The target is holo-[acyl-carrier-protein] synthase from the Parcubacteria group, an enzyme that attaches a phosphopantetheine arm to acyl carrier protein. The site spanned helices and adjoining loops, mixing aromatic and charged side chains. The binder was an antibody Fv.

Target sequence: MIGIDIADIKRFKKIKQEDFSLWEKVFTDSEWEYCFNKPNPSQHLAGIFASKEAVMKAVGSDIMKRYDLIEVTHDGNGKPNVVLKTKEIHKLEISISHDGGLAIAVAIKIK

Starting design: VH: EVQLVESGGGLVKPGGSLKLSCAASGFTIDDYSMSWVRQTPEKRLELVAHIHFIGGLTYYPDTVKGRFTISRDNAKNTLYLQMSSLKSEDTAMYYCTRDDESSGSVEYWGQGTTLTVSS VL: DIVMTQSHKFMSTSVGDRVSITCKASQDVGNFLAWYQQRPGQSPKLLIYSASNRHTGVPDRFTGSGSGTDFTFTISSVQAEDLAVYYCQQRYKQIFTFGGGTKLEIK

Modelled complex:
Amino acid sequence: MIGIDIADIKRFKKIKQEDFSLWEKVFTDSEWEYCFNKPNPSQHLAGIFASKEAVMKAVGSDIMKRYDLIEVTHDGNGKPNVVLKTKEIHKLEISISHDGGLAIAVAIKIK
Amino acid sequence: EVQLVESGGGLVKPGGSLKLSCAASGFTIDDYSMSWVRQTPEKRLELVAHIHFIGGLTYYPDTVKGRFTISRDNAKNTLYLQMSSLKSEDTAMYYCTRDDESSGSVEYWGQGTTLTVSS
Amino acid sequence: DIVMTQSHKFMSTSVGDRVSITCKASQDVGNFLAWYQQRPGQSPKLLIYSASNRHTGVPDRFTGSGSGTDFTFTISSVQAEDLAVYYCQQRYKQIFTFGGGTKLEIK
Repeated sequence: MIGIDIADIKRFKKIKQEDFSLWEKVFTDSEWEYCFNKPNPSQHLAGIFASKEAVMKAVGSDIMKRYDLIEVTHDGNGKPNVVLKTKEIHKLEISISHDGGLAIAVAIKIK
Repeated sequence: EVQLVESGGGLVKPGGSLKLSCAASGFTIDDYSMSWVRQTPEKRLELVAHIHFIGGLTYYPDTVKGRFTISRDNAKNTLYLQMSSLKSEDTAMYYCTRDDESSGSVEYWGQGTTLTVSS
Repeated sequence: DIVMTQSHKFMSTSVGDRVSITCKASQDVGNFLAWYQQRPGQSPKLLIYSASNRHTGVPDRFTGSGSGTDFTFTISSVQAEDLAVYYCQQRYKQIFTFGGGTKLEIK
């Protein structure tokens, strides 16, 4: 199965690093730290949000709106990966891009 | 101009159900976090339901969790509160509210609608 | 839940006086604190956000201060229209909570 999502970066522009307690249902503290160590945190926040939405679409109803079950990580080269905390084991690949005020993510369920 | 108009309040017996509505104008409800806040006869202010503009995530205090559901209809630009298993403690004035996008504080309050739960 | 405590339920004052209302949080809420005014028969109205910032159109006589757990709301020169109940509110969490309110009575 495949999921795709687009997020408007503008919706994330007013989020400040000290706001984490308001966003803890959406972002993990590792994701938060990653984003706020970047020059443009809002585009990375939007990218991670779009990735979670794409993963939900690829996996389906068991994780719908369960942002807490999805963690986006990055390896040493900045490649995004997803960790799922679901009952069933799912293998997914994700890709994230941003341009023109939008973040886009795709998630592909591997068998 | 931002306006929030609540309706649907009334007298309900314990264990009953009621749905409140909040007609919004001057903004698109999908773009803002919104809440239902009640004021008890003792004048205490209490959040009863919150819906976040990102992802439509909902938040409920334990006092109402499982009994109350916040929702919205974007086509009608209307916020709802579905209440079930009502108790006498739910008697209050119910306000529809919208957050300020910059501060996250509650910027706009409706005029309120009254729920009375009584035998 | 974060408990917000306003130690005085009632305060009596005269026009022209300076009055301060206190609010204490059960845990550190940083500056995520707002103050609201509710005049008789009206809905609450935002006065102060982020502990010390006046909301648009709020007169200069209203000020807020504090951070962490201890907060103060001050009216520098009380006017007759300031007869109201004043509430503090934390927004450190999405499940926000209010103080019990302080009713200001004008002689």

Every structure and binding outcome here was computed rather than measured. Numbering is sequential along each chain and follows no antibody scheme.

In the starting model, heavy-chain CDR-H2 lay against target Arg11, Phe12, Trp23, Phe49 and Tyr67, and hydrogen-bonded to target Lys25 and Lys65. Light-chain CDR-L1 met target Glu18, while CDR-L3 reached target Ser21, Leu22 and Glu24. Each step was made on the current lead, the best design up to that point, and compared with it.

## Step 1: Gly55 and Lys93

Heavy-chain Gly55Asp with light-chain Lys93Tyr ranked far worse than the starting design. The glycine backbone had hydrogen-bonded to target Lys65, and the lysine had formed a salt bridge with target Glu24. The variant could not be placed reliably on the target, so its contacts offered no explanation.

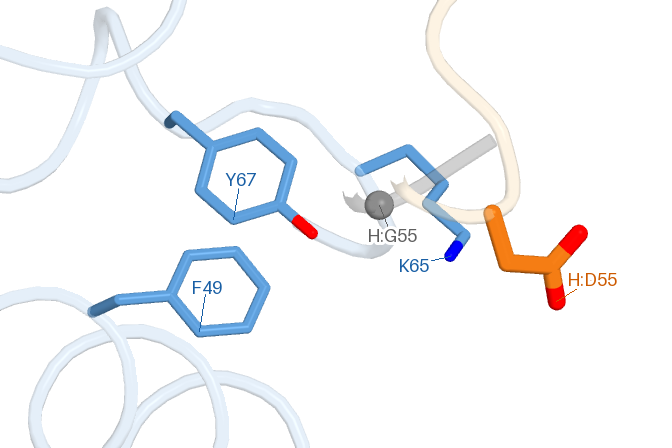
Heavy-chain Gly55Asp, laid onto the earlier pose near target Phe49, Lys65 and Tyr67, with the old residue gray, the new one orange and target residues blue. Dashes in these pictures mark polar contacts in a single prediction; the description keeps to bonds found in a majority of the models.

## Step 2: Phe32 and Tyr92

Light-chain Phe32Leu/Tyr92Phe left predicted affinity about the same and was not kept. Phe32 had rested against target Glu18, whereas leucine only grazed Glu18 and Asp19. Phe92 preserved both the backbone hydrogen bond and the packing with target Ser21, suggesting that the tyrosine hydroxyl contributed little.

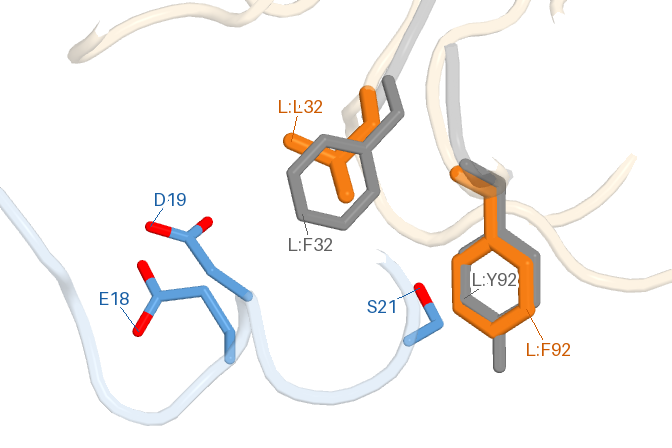
Light-chain Phe32Leu/Tyr92Phe beside target Glu18, Asp19 and Ser21.

## Step 3: Asp31 and Tyr92

Predicted affinity decreased sharply with heavy-chain Asp31Thr and light-chain Tyr92Phe, and no dependable pose emerged. Since Tyr92Phe had just been tolerated, suspicion fell on the CDR-H1 mutation. However, Asp31 had only brushed target Arg11, too little to explain so large a loss.

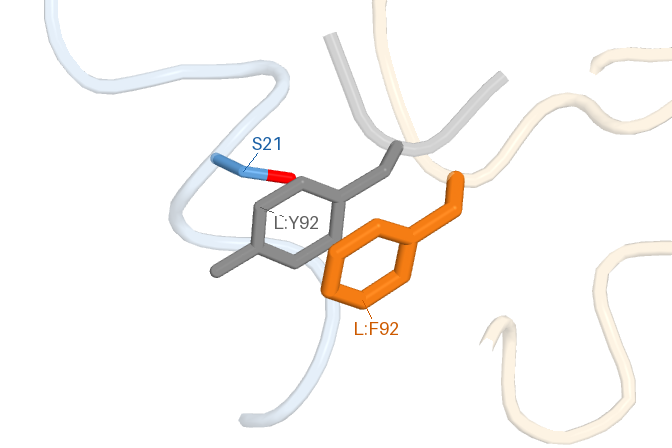
Light-chain Tyr92Phe next to target Ser21.

## Step 4: Ser102 and Lys93

Heavy-chain Ser102Asp with light-chain Lys93Asn was predicted to impair binding severely, so the starting design remained the current lead. The serine, in CDR-H3, had made marginal contact with target Lys14, and the lysine had paired with target Glu24. Both mutations made the binder more negative, but the new pose was too uncertain to reveal a cause.

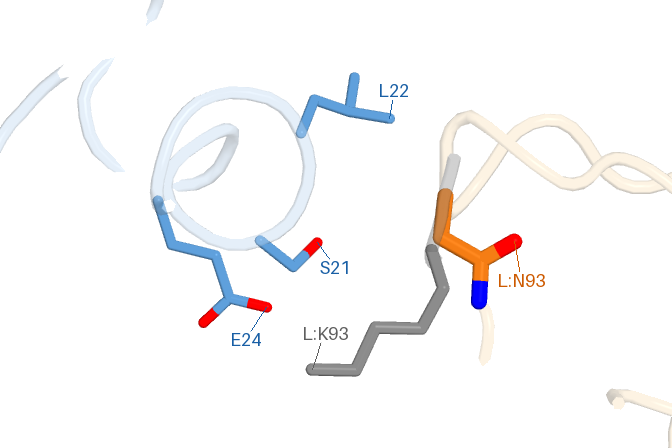
Light-chain Lys93Asn with target Ser21, Leu22 and Glu24.

## Step 5: Phe32 and Gln94

Light-chain Phe32Lys/Gln94Asn increased predicted affinity and became the current lead. At position 32, an aromatic ring against target Glu18 gave way to a salt bridge with target Asp19, plausibly a better match for this acidic loop. The shorter Asn94 still lay against target Leu22 and hydrogen-bonded to its backbone. Neither mutation was tested alone.

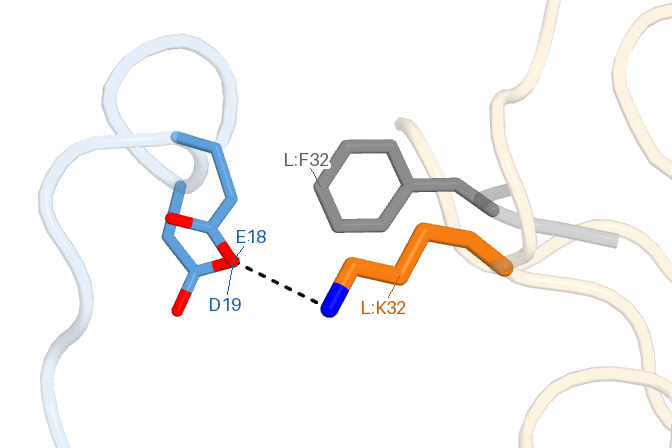
Light-chain Phe32Lys near target Glu18 and Asp19.

## Step 6: Gly55 and Glu101

Heavy-chain Gly55Ile/Glu101Asp ranked far below the new lead. Ile55 reached target Phe49 but lacked glycine's backbone hydrogen bond to target Lys65. Asp101, one methylene shorter than glutamate, still touched target Lys14 but no longer formed a salt bridge with it. The added hydrophobic contact may not have made up for these polar losses.

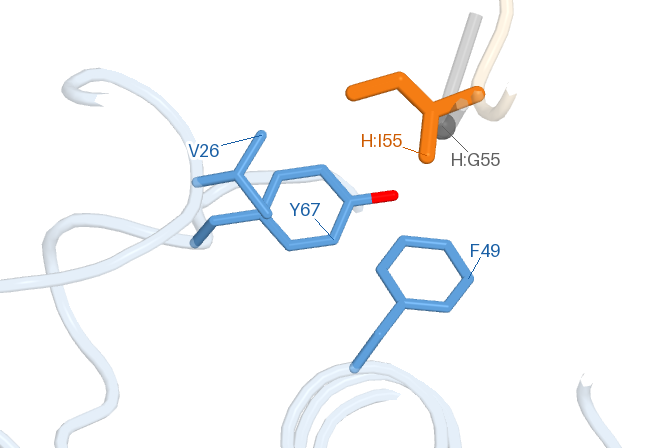
Heavy-chain Gly55Ile among target Val26, Phe49 and Tyr67.

## Step 7: Ser102 and Asn94

A large decrease in predicted affinity followed heavy-chain Ser102Arg with light-chain Asn94Asp. Ser102 had sat against target Lys14, while arginine merely skimmed target Lys16. Asp94 lost the hydrogen bond and most of the contact with target Leu22, perhaps because a carboxylate cannot donate to a backbone carbonyl as an amide can. Heavy-chain Phe53 also lost its packing against target Arg11.

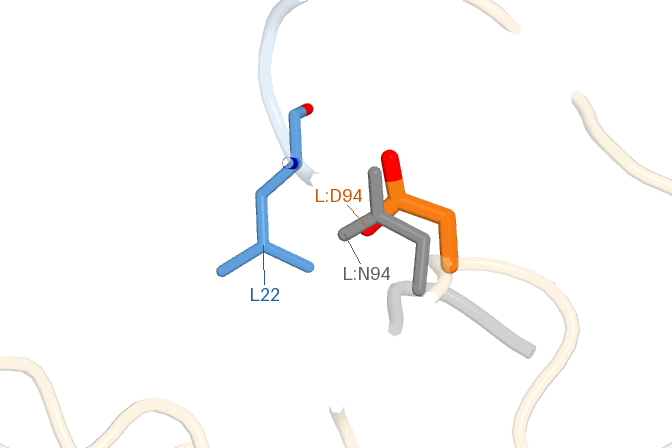
Light-chain Asn94Asp beside target Leu22.

## Step 8: Tyr59 and Tyr92

Together, heavy-chain Tyr59Thr and light-chain Tyr92Thr were predicted to impair binding greatly. Thr59 exchanged packing against target Lys25 for a hydrogen bond, and Thr92 kept only the backbone bond to target Ser21. Light-chain Arg91 gained contact with target Leu22, but light-chain Asn94 lost its hold there, and heavy-chain Ile54 came away from target Arg11. One or both rings may have helped position the wider interface.

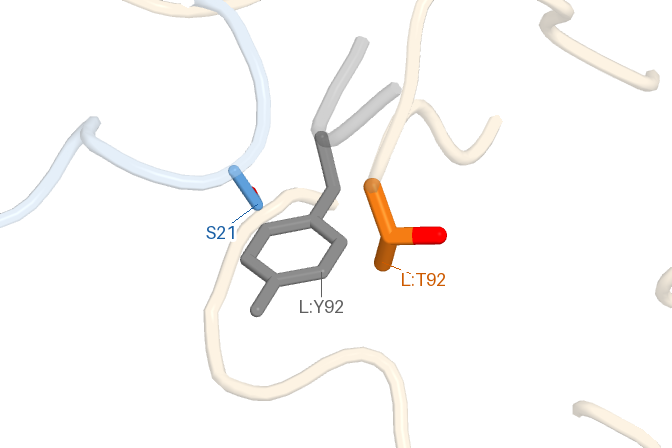
Light-chain Tyr92Thr next to target Ser21.

## Step 9: Gly56 and Asn94

The variant carrying heavy-chain Gly56Pro and light-chain Asn94Ser ranked much worse. Ser94 still bonded to the backbone of target Leu22 but no longer packed against that residue. Gly56 had lacked any steady contact, and proline only grazed target Lys65 and Tyr67. Its rigidity may have distorted CDR-H2, since heavy-chain Phe53, Gly55 and Leu57 each lost a contact. New heavy-chain contacts with target Arg11 and Lys14 apparently did not compensate.

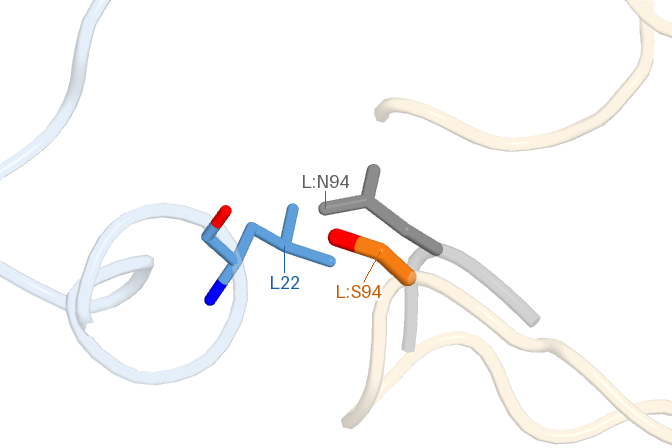
Light-chain Asn94Ser with target Leu22.

## Step 10: Gly56 and Tyr92

Heavy-chain Gly56Ser with light-chain Tyr92Phe ranked about level with the current lead, which was retained. Ser56 added a glancing contact with target Lys65, and the backbone of heavy-chain Thr58 gained a hydrogen bond to target Lys25. Phe92 again reproduced the tyrosine's contacts with target Ser21.

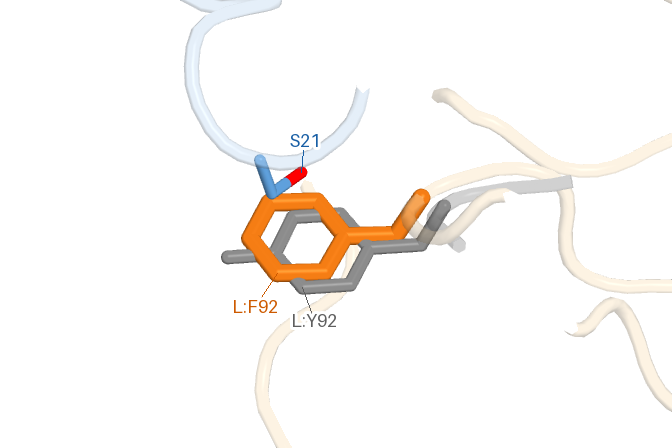
Light-chain Tyr92Phe beside target Ser21.

## Step 11: Gly55 and Lys93

Heavy-chain Gly55Ala with light-chain Lys93Leu was predicted to improve binding, and both were carried forward. Alanine nestled against target Phe49 and Tyr67 while keeping the backbone bond to target Lys65 that isoleucine had lost. A methyl group seemed small enough to add contact without displacing the loop. Leu93 only brushed target Ser21 and Leu22, so the former salt bridge to target Glu24 appeared dispensable here.

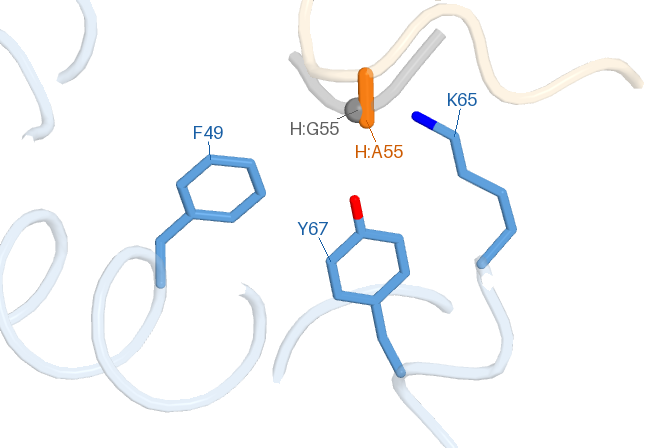
Heavy-chain Gly55Ala among target Phe49, Lys65 and Tyr67.

## Step 12: Ala55 and Asn94

With heavy-chain Ala55Trp and light-chain Asn94Trp, predicted affinity decreased steeply. Ala55 had fitted against target Phe49 and Tyr67, and Asn94 against target Leu22. Tryptophan may have been too bulky at either site, although there was no trustworthy pose to confirm this.

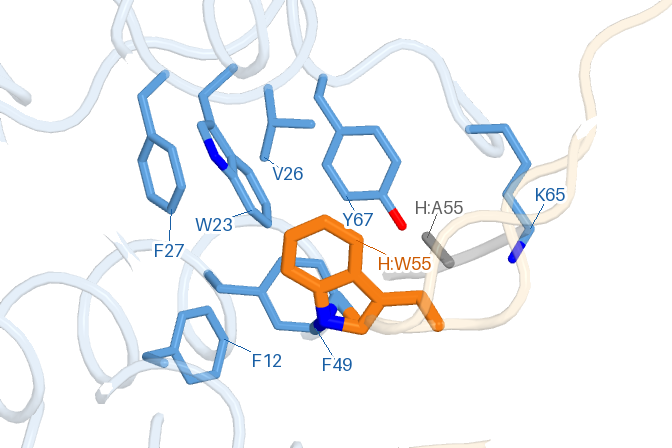
Heavy-chain Ala55Trp with surrounding target residues, including Trp23, Phe49, Lys65 and Tyr67.

## Step 13: Phe53 and Tyr92

Heavy-chain Phe53Asp paired with light-chain Tyr92Asn ranked far worse. Asp53 kept the backbone bond to target Arg11 and formed salt bridges with target Arg11 and Lys14, but gave up the ring's packing against Arg11 and Trp23. Asn92 lost steady contact with target Ser21, and heavy-chain Ala55 left target Phe49. Charge pairing seemed a poor substitute for the aromatic contacts.

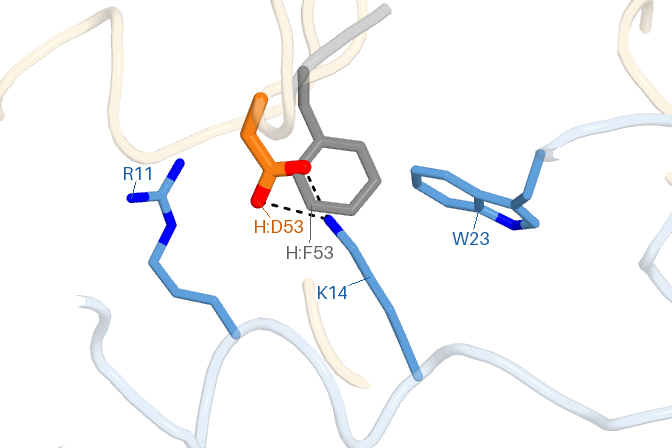
Heavy-chain Phe53Asp near target Arg11, Lys14 and Trp23.

## Step 14: Lys32 and Asn94

Light-chain Lys32Glu/Asn94Ile was predicted to impair binding strongly. With its charge reversed, residue 32 left target Asp19 for target Lys14 and Lys16. Ile94 lay against target Leu22 and Trp23 without the amide's hydrogen bond. The pose shifted, possibly drawn by the new salt bridges. Despite gains elsewhere, heavy-chain Asp30 and Phe53 lost their backbone bonds to target Arg11, and Phe53 parted from target Trp23.

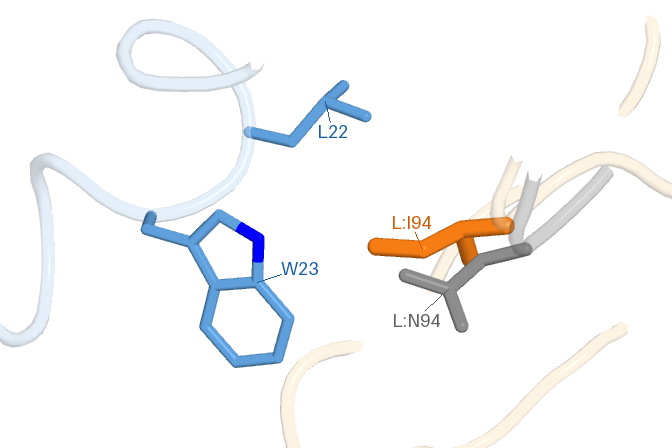
Light-chain Asn94Ile by target Leu22 and Trp23, with the old binder laid onto the new pose.

## Step 15: His52 and Phe53

Predicted affinity increased with heavy-chain His52Gln/Phe53Tyr, which became the current lead. Gln52 kept histidine's contact with target Trp23 and added a hydrogen bond to the backbone of target Leu22. Tyr53 retained phenylalanine's contacts, reached target Lys14 and hydrogen-bonded to the backbone of target Arg11.

Nearby, heavy-chain Asp30 and Asp31 gained salt bridges to target Arg11, and the Asp31 backbone bonded to target Lys14, although heavy-chain Ala55 lost touch with target Phe49. The pair probably helped by adding polar bonds while preserving the packing around target Trp23.

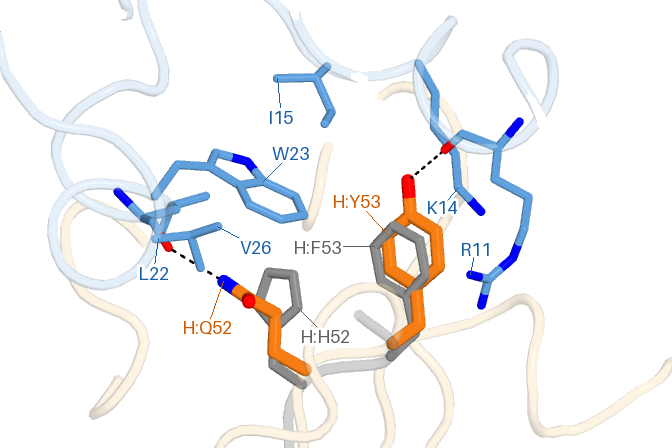
Heavy-chain His52Gln/Phe53Tyr with target residues including Arg11, Lys14, Leu22 and Trp23.

## Step 16: Tyr59 and Lys32

Heavy-chain Tyr59Ala with light-chain Lys32Arg ranked worse and was dropped. Arginine maintained the salt bridges that Lys32 by then made with target Glu18 and Asp19. Alanine lost the tyrosine's contact with target Lys25, making it the likelier, though unproven, cause.

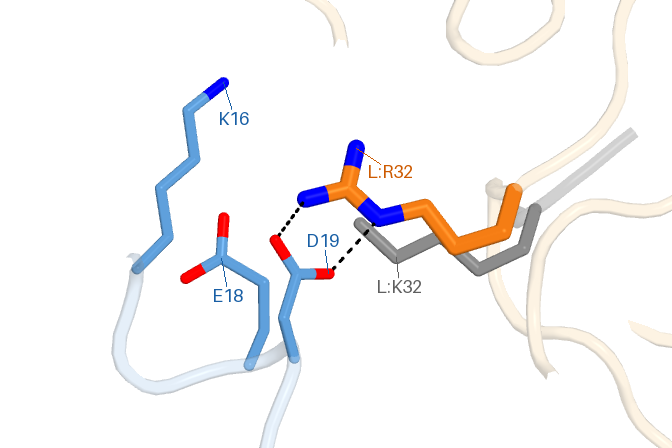
Light-chain Lys32Arg near target Lys16, Glu18 and Asp19.

## Step 17: Gln52 and Ala55

After heavy-chain Gln52Leu/Ala55Gly, predicted affinity was essentially unchanged, and the current lead stayed. Leu52 remained against target Trp23 without the bond to target Leu22. Gly55 lost alanine's backbone bond to target Lys65 and its packing against target Tyr67, leaving only faint contacts. The contacts did not explain why these losses were tolerated.

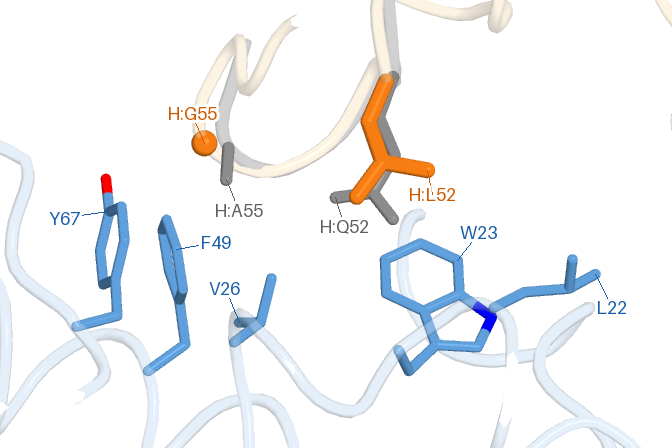
Heavy-chain Gln52Leu/Ala55Gly with target Leu22, Trp23, Val26, Phe49 and Tyr67.

## The resulting design

The best design came from step 15 and ranked far better than the start, with a confidently predicted interface. It carried heavy-chain His52Gln/Phe53Tyr/Gly55Ala and light-chain Phe32Lys/Lys93Leu/Gln94Asn.

Final design: VH: EVQLVESGGGLVKPGGSLKLSCAASGFTIDDYSMSWVRQTPEKRLELVAHIQYIAGLTYYPDTVKGRFTISRDNAKNTLYLQMSSLKSEDTAMYYCTRDDESSGSVEYWGQGTTLTVSS VL: DIVMTQSHKFMSTSVGDRVSITCKASQDVGNKLAWYQQRPGQSPKLLIYSASNRHTGVPDRFTGSGSGTDFTFTISSVQAEDLAVYYCQQRYLNIFTFGGGTKLEIK

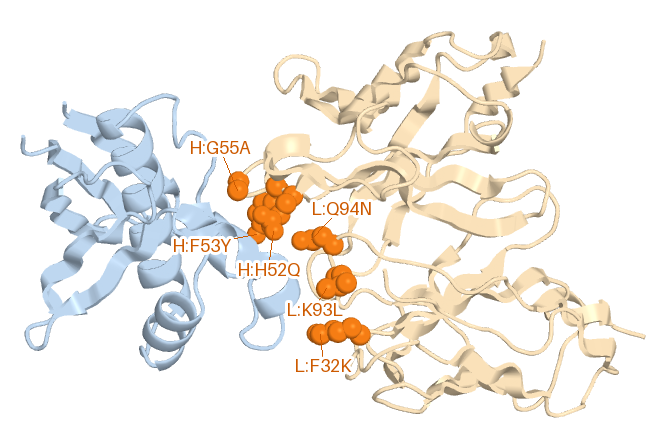
The whole final complex, with the target pale blue, the binder pale orange and side chains that differ from the start as orange spheres.

## What the predictions favored

Because mutations came in pairs, preferences at single positions are inferences. On the heavy-chain side, the predictions favored an aromatic residue at 53 against target Arg11 and Trp23, with tyrosine adding a hydrogen bond, and glutamine or leucine at 52. Heavy-chain Ile54, never varied, covered target Phe12, Trp23 and Phe49. The best-ranked designs had alanine or glycine at heavy-chain 55, tyrosine at 59 along target Lys25, and acidic residues at 30, 31 and 101 facing target Arg11 and Lys14.

On the light-chain side, they favored a positive charge at 32 for target Glu18 and Asp19, an aromatic ring at 92 for target Ser21, and an amide at 94 that both touched target Leu22 and bonded to its backbone. Position 93 did not need its salt bridge.

The predictions disfavored pairs that put bulk or negative charge at heavy-chain 55, placed proline at heavy-chain 56, reversed the charge at light-chain 32, replaced the amide at light-chain 94, or removed the rings at heavy-chain 53 and 59 or light-chain 92.